Nanobody variants against a type I restriction modification DNA specificity domain-containing protein from Oscillospiraceae

Target sequence: MLLKDVADILFSFPQKSKETLENNWLWLSSSCLQEDNRILTLQEENNFIPDEGLRVYHGDVIIRRVQPQFVNYISEDKDYMVGQNLAIVRARNNIYPKYLAFILEANLGCLYKDMAGAAVPAIKRGRFDELDIGDLPDMKKQCAIGEVWWLLKEKKKLSQRLLEQEKMLIELKLKHLVKHRGN

Starting nanobody, numbered sequentially along the chain: EVQLQASGGGFVQPGGSLRLSCAASGYTLSRRSIGWFRQAPGKEREFVSAIFGGGADNTYYADSVKGRFTISRDNSKNTVYLQMNSLRAEDTATYYCAPEPPFGPLFLPTGYDYWGQGTQVTVSS

The predicted pose of the binder on its target:
Amino acid sequence: MLLKDVADILFSFPQKSKETLENNWLWLSSSCLQEDNRILTLQEENNFIPDEGLRVYHGDVIIRRVQPQFVNYISEDKDYMVGQNLAIVRARNNIYPKYLAFILEANLGCLYKDMAGAAVPAIKRGRFDELDIGDLPDMKKQCAIGEVWWLLKEKKKLSQRLLEQEKMLIELKLKHLVKHRGN
Amino acid sequence: EVQLQASGGGFVQPGGSLRLSCAASGYTLSRRSIGWFRQAPGKEREFVSAIFGGGADNTYYADSVKGRFTISRDNSKNTVYLQMNSLRAEDTATYYCAPEPPFGPLFLPTGYDYWGQGTQVTVSS
């Protein structure tokens, strides 16, 4: 079964809208996407009205087009837009969206393993379309697998936040120790 | 703030049809997975059907309703529908719609914090 059989692959193109958008749209660039599924550093685009190919919906999978190493599953109910270096992979045809995120992430290496040279080009639609994802298990198994994948992402996010807090405390304590000894 | 309103219930004879509606204010249904559930008197709430993500063609049905019920979405009306055909006495229940929970399988009722008001469907000869 190919990715195109179960998902729409949508690419953002450079374009300007003729209409002014009054909503607060949050621009997603490659730097916004984190391996633990967090989305950081958002820019609003109030003068841009995205077409269907630029809008991001809950349940979409967002992926970098240059050497992707992880995906982001959109679990937030926010008005996101995609930048030109990102692709939207949107579940269709009875696939559980979190399972789609899992199976796509598990097969990322297949998207660019044959690419060589000084600079790796952005992955084109044909590479996404022809990605072999294997046979789909039944929906109950898809949901079980997808929910485990999602829990692992949430666990990673929590662990990363705790690590960041521990590092901050250690750095403050080390600075305090240097002050006391420097006296 | 999310408010989901299920409507369109009523009395119908076996073999008849009804269409339920799930509408929201302050919430865009085109962005979310939405599930239909039902609860008969004295029974636990059970999953009926879901429409996943922002796409209109990614749907799933409980085995008991597959082939008889059709879930659909009209983004222009911000509404999700459940078309129920070939109704049977065992379809008698209060029907609810709810957004995808933050955690847990979409088709398990225990993952939901609130249900809103349901709409009664009664199938009786």
């Amino acid at each position: 079964m190919l990715l195109k059989d179960v998902a729409d692959i949508l690419f953002s193109f450079p374009q300007k809208s003729k209409e002014t958008l009054e909503n607060n749209w949050l621009w997603l660039s490659s730097s916004c996407l984190q391996e633990d599924n967090r989305i950081l550093t958002l820019q609003e685009e109030n003068n841009f009205i995205p077409d269907e190919g630029l809008r991001v919906y809950h349940g979409d999978v967002i992926i970098r087009r240059v050497q992707p190493q992880f995906v982001n599953y959109i679990s937030e109910d926010k008005d996101y837009m995609v930048g030109q270096n990102l692709a939207i992979v949107r579940a269709r045809n009875n696939i559980y969206p979190k399972y789609l995120a899992f199976i796509l992430e598990a097969n990322l290496g297949c998207l660019y393993k044959d690419m060589a040279g000084a600079a790796v080009p952005a992955i084109k639609r044909g590479r996404f379309d022809e990605l072999d994802i294997g046979d789909l298990p039944d929906m109950k198994k898809q949901c079980a697998i997808g929910e485990v994948w999602w829990l692992l992402k949430e666990k990673k996010k929590l662990s990363q936040r705790l690590l960041e807090q521990e590092k901050m405390l250690i750095e403050l304590k080390l600075k305090h120790l240097v002050k006391h000894r420097g006296n | 703030e999310v408010q989901l309103q299920a409507s369109g219930g009523g009395f119908v004879q076996p073999g008849g049809s009804l269409r339920l509606s799930c509408a929201a204010s302050g919430y865009t249904l085109s962005r979310r997975s939405i599930g239909w559930f039902r609860q008969a008197p004295g029974k636990e709430r059970e999953f009926v059907s879901a429409i996943f993500g922002g796409g209109a063609d990614n749907t799933y049905y409980a085995d008991s309703v597959k082939g008889r019920f059709t879930i659909s979405r009209d983004n222009s009306k911000n509404t999700v529908y459940l078309q129920m055909n070939s109704l049977r006495a065992e379809d008698t229940a209060t029907y609810y719609c709810a957004p995808e929970p933050p955690f847990g399988p979409l088709f398990l009722p225990t993952g939901y914090d609130y249900w809103g008001q349901g709409t009664q469907v009664t199938v009786s000869s």

All structures and effects described here were computed, not measured by experiment.

The first variant was T59P in the nanobody's CDR2, where the threonine only grazed target N94. This substitution was predicted to be beneficial, and the variant became the current lead. Proline made the same marginal contact, so the interface offered no obvious explanation.

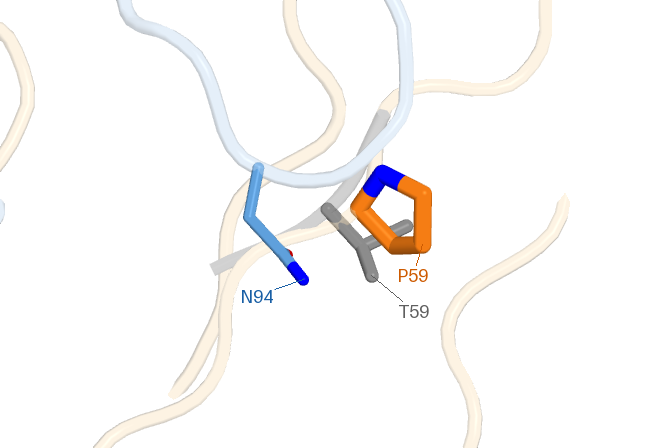
T59P near target N94, with the old side chain in gray, the new one in orange and target residues in blue. These views use one predicted model apiece and draw its polar contacts as dashes; a bond that most other predictions lack is treated as absent in the text.

F52Y added a hydroxyl to a CDR2 ring that rested against target Y96, P97 and M139. Predicted binding was greatly reduced, and no reliable complex was obtained. The ring occupied a largely hydrophobic patch, where a hydroxyl may have lacked either room or a hydrogen-bond partner.

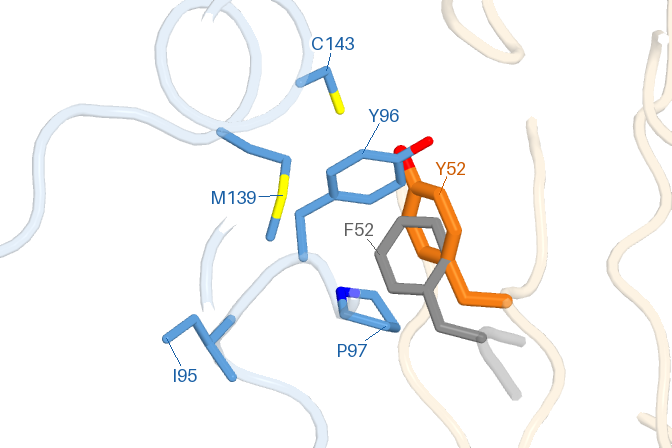
F52Y with target I95, Y96, P97, M139 and C143.

In CDR3, P105L replaced a proline that lay against target helix residue E147. It was predicted to be strongly deleterious, leaving the binding mode uncertain. Leucine is bulkier and releases proline's backbone constraint, either of which could have spoiled the loop's fit against the helix.

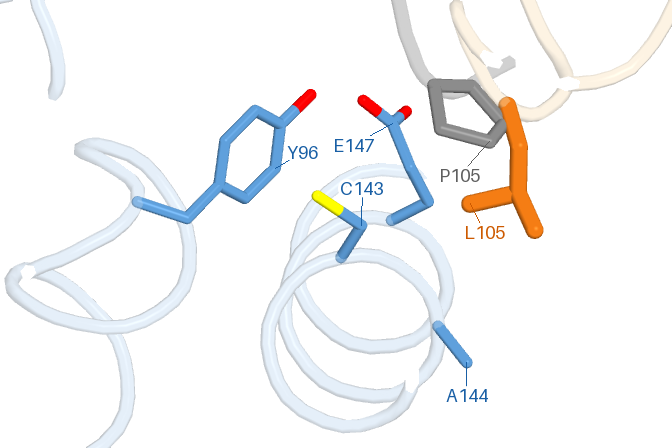
P105L with target Y96, C143, A144 and E147.

F107I changed a CDR3 phenylalanine that contacted target M139 and C143. Predicted binding was improved, making this the current lead. Isoleucine kept C143 and packed against K140 instead of M139, while a salt bridge from nanobody E100 to target K98 disappeared. A compact, branched hydrophobic group may have suited this helix surface better than a flat ring.

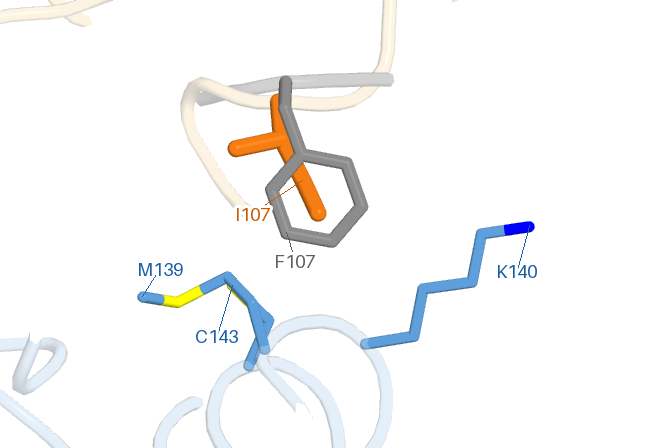
F107I with target M139, K140 and C143.

G53A/L106P altered CDR2 and CDR3 together, at residues that only brushed target H58 and Y96, respectively. The pair was predicted to be beneficial and was carried forward. A53 now packed against H58, and both P106 and its neighbor P105 against Y96, although nanobody R31 lost its salt bridge to target D79. Both substitutions restrict the backbone and could have steadied their loops, but neither was tested alone.

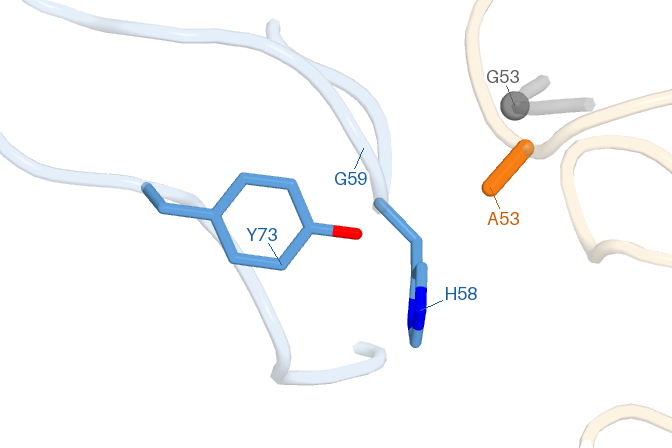
G53A with target H58, G59 and Y73.

D57E/P106S lengthened a CDR2 aspartate at the fringe of target R92 and N93 and removed the new proline from target Y96. Predicted binding was sharply reduced, with no dependable placement of the nanobody. Losing proline's rigidity and its packing on the aromatic ring was a plausible cause, though the longer acid could also have contributed.

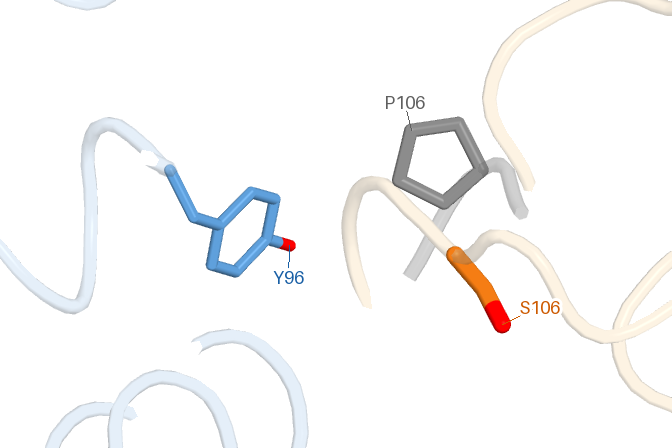
P106S near target Y96, with the variant superimposed on the earlier design's pose.

R32Y/G55F introduced two aromatics. In CDR1, R32 had formed a salt bridge with target D77, while G55 in CDR2 lightly touched target Y57, D60 and R90. The combination was predicted to be deleterious. Y32 packed against H58 and D77 and hydrogen-bonded to the latter, and F55 met Y57 and R90. Nanobody R31 shifted from Y57 to D77 and D79. The added packing may not have made up for losing R32's charge or G55's flexibility.

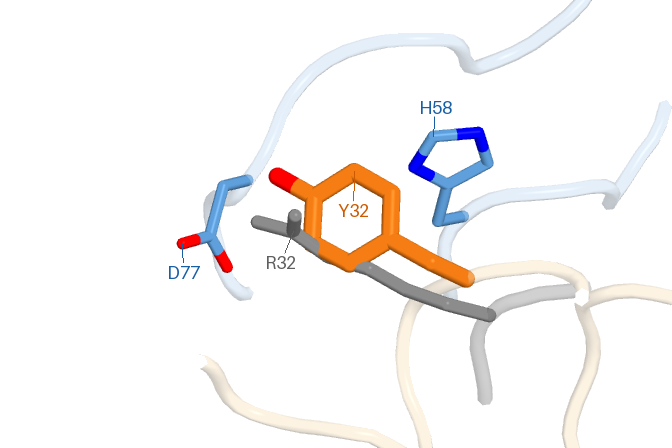
R32Y with target H58 and D77.

R31T/E100T replaced a CDR1 arginine lying against target Y57 and a CDR3 glutamate hydrogen-bonded to target H58. Predicted binding was greatly reduced. T31 touched D77 and bonded to H58 through its backbone, but T100 made no consistent contact. Nanobody P105 left Y96, while F103 settled against target W150, L151 and E154. This suggested an unfavorable rearrangement of CDR3, which could not be assigned to either substitution alone.

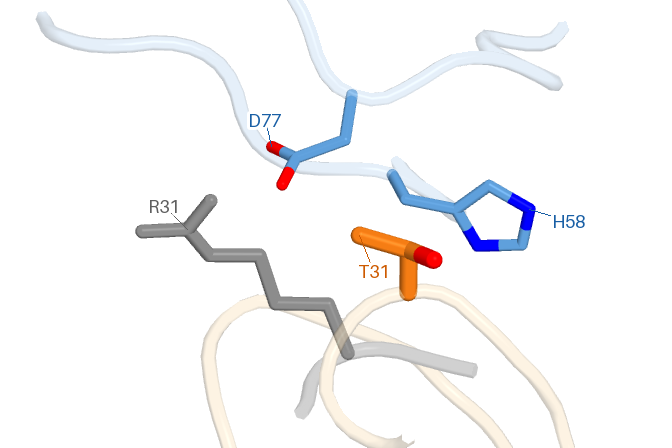
R31T with target H58 and D77, with the old nanobody superimposed on the new pose.

P59T restored the original threonine where proline still only grazed target N94. The reversion was predicted to be beneficial and became the current lead. T59 formed a backbone hydrogen bond to N94, G55 made a backbone-to-backbone bond with target A91, and D57 gained a salt bridge to target R92 and a bond to the N93 backbone. A53 loosened its contact with H58. Threonine has the backbone NH that proline lacks and probably let CDR2 settle along the target loop. Since the opposite swap had helped earlier, the preference apparently depended on the intervening substitutions.

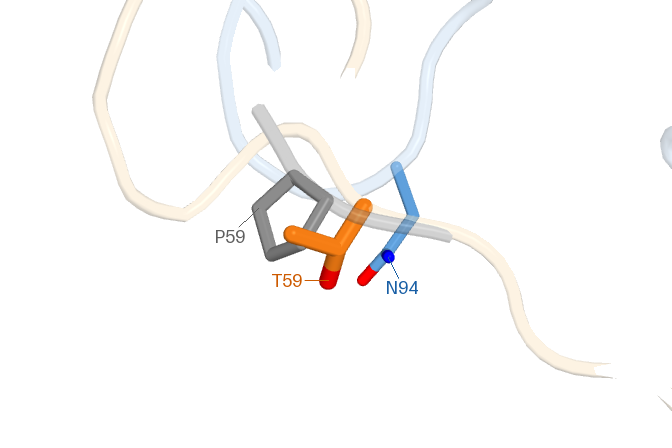
P59T with target N94.

R31N shortened the CDR1 arginine, by then only loosely touching target Y57 and H58. Predicted binding was essentially unchanged, and the current lead was retained. N31 packed against Y57, and nanobody R32 gained a hydrogen bond to H58. A positive charge at position 31 therefore seemed dispensable in this background.

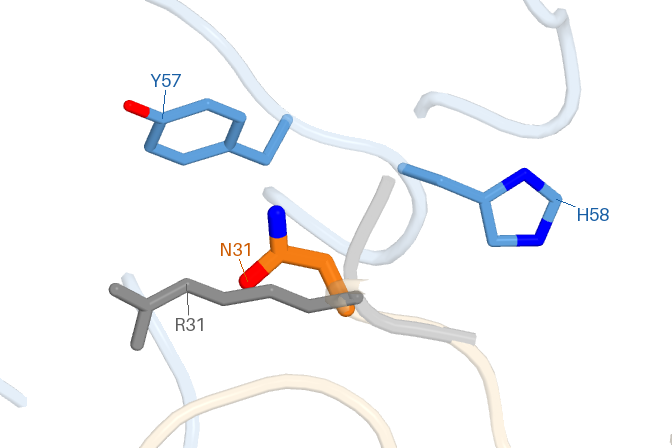
R31N with target Y57 and H58.

A53K placed a long, charged side chain where alanine skimmed target H58, G59, A91 and P97. This was predicted to be strongly deleterious. Lysine packed against H58, but displaced or disrupted other contacts: R32 lost its packing there, and the G55 bond to A91 and D57 salt bridge to R92 disappeared. Gains at target D77 and M139 did not compensate. The space was probably too confined for lysine.

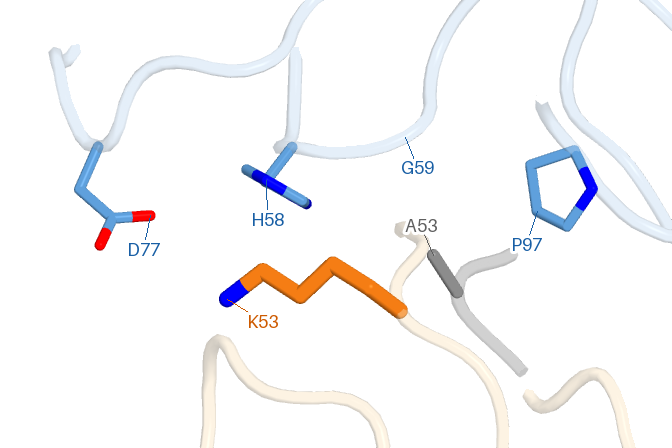
A53K with target H58, G59, D77 and P97.

G104Y added a ring to a CDR3 glycine that had little contact beyond a brush with target E147. The substitution was predicted to be neutral and was not kept. Tyrosine only grazed Y96 and E147, while nanobody P102 gained a backbone hydrogen bond to target K98. There appeared to be room here, but little for the ring to grip.

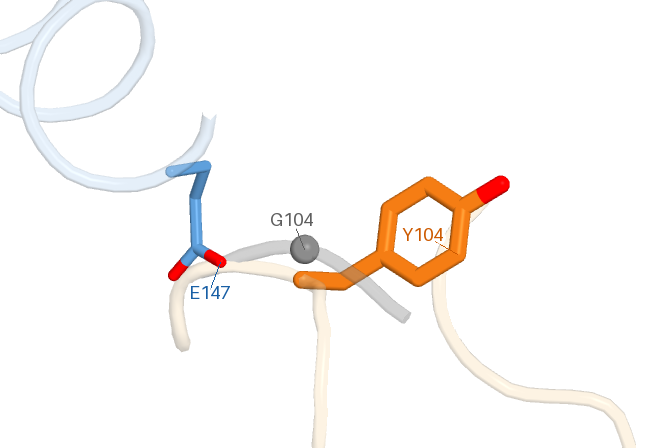
G104Y with target E147.

N58I changed a CDR2 asparagine that packed against target A91 and R92 and hydrogen-bonded to the backbone of N94 and I95. Predicted binding was markedly reduced. Isoleucine preserved the packing, but its nonpolar side chain could not make those bonds. The G55 bond to A91, the D57 salt bridge and F52's contact with P97 were also lost, suggesting that the asparagine anchored the surrounding loop.

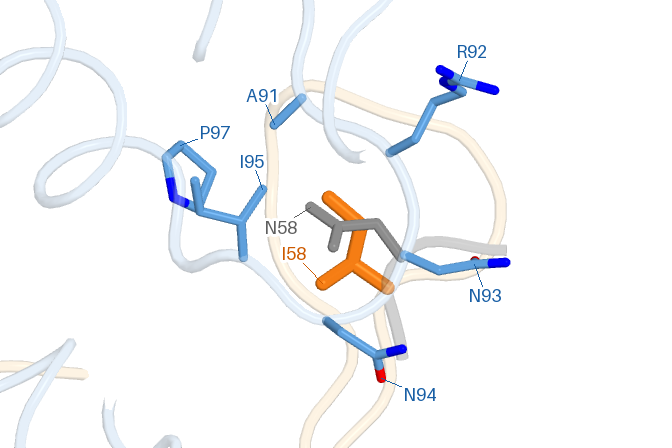
N58I with target A91, R92, N93, N94, I95 and P97.

E100Q removed the charge from a CDR3 glutamate now in only light contact with target H58, Y73 and Y96. Predicted binding was about unchanged, so the current lead stood. Glutamine hydrogen-bonded to Y96 and E147, but these bonds may simply have offset the cost of taking its amide away from water.

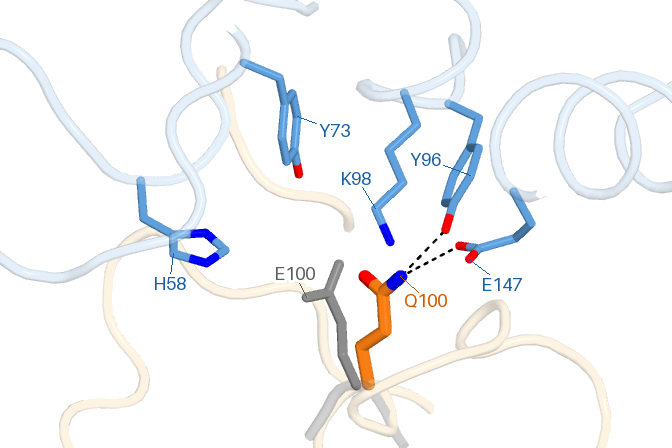
E100Q with target H58, Y73, Y96, K98 and E147.

G54N gave a side chain to a CDR2 glycine at the edge of target R90 and A91. It was predicted to be deleterious. N54 packed against R90 and bonded to the H58 backbone, and nanobody R32 and N58 also gained contacts. However, G55 lost its bond to A91, and D57 lost both its salt bridge to R92 and its bond to N93. Glycine probably allowed the loop shape that supported these interactions.

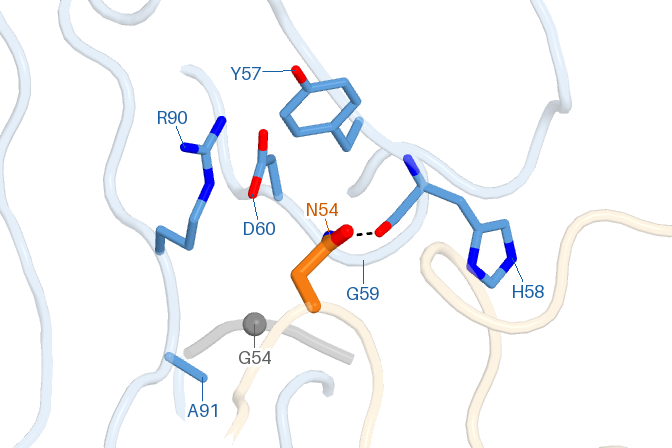
G54N with target Y57, H58, G59, D60, R90 and A91.

The best design overall came from the P59T reversion and differed from the start by G53A/L106P/F107I. Its predicted binding was greatly improved over the starting nanobody, and its interface was modelled with confidence.

Final sequence: EVQLQASGGGFVQPGGSLRLSCAASGYTLSRRSIGWFRQAPGKEREFVSAIFAGGADNTYYADSVKGRFTISRDNSKNTVYLQMNSLRAEDTATYYCAPEPPFGPPILPTGYDYWGQGTQVTVSS

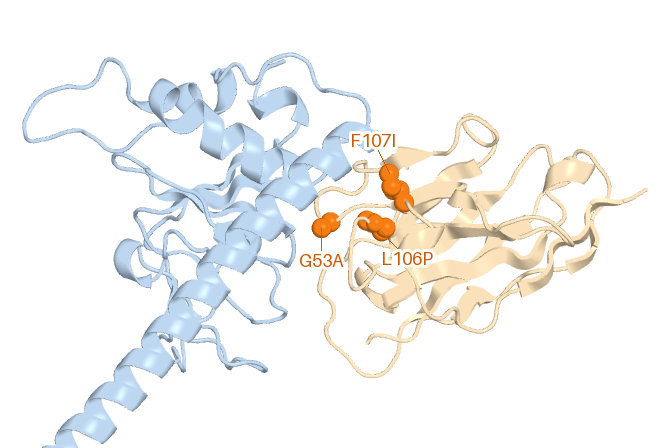
The final complex, with the target in pale blue, the nanobody in pale orange and side chains that differ from the start as orange spheres.

Overall, the predictions favored a CDR2 fitted closely to target residues A91 to I95, with asparagine at 58 bonding to the backbone, aspartate at 57 pairing with R92, and threonine at 59 in the final background. Small residues at 53 to 55 accompanied this fit. The hydrophobic patch at target Y96, P97 and M139 preferred phenylalanine at 52, with framework Y60 also covering M139. In CDR3, the predictions favored prolines at 105 and 106 near target Y96 and a compact isoleucine at 107 against K140 and C143. R32 supplied a positive charge opposite target D77, while positions 31, 100 and 104 each tolerated a single substitution without benefit.

The changes to avoid, on these predictions, were a hydroxyl at 52, lysine at 53, a nonpolar residue at 58 and leucine at 105, along with the three unfavorable double substitutions. New contacts did not pay when they cost CDR2 its hydrogen bonds and salt bridge to the target loop.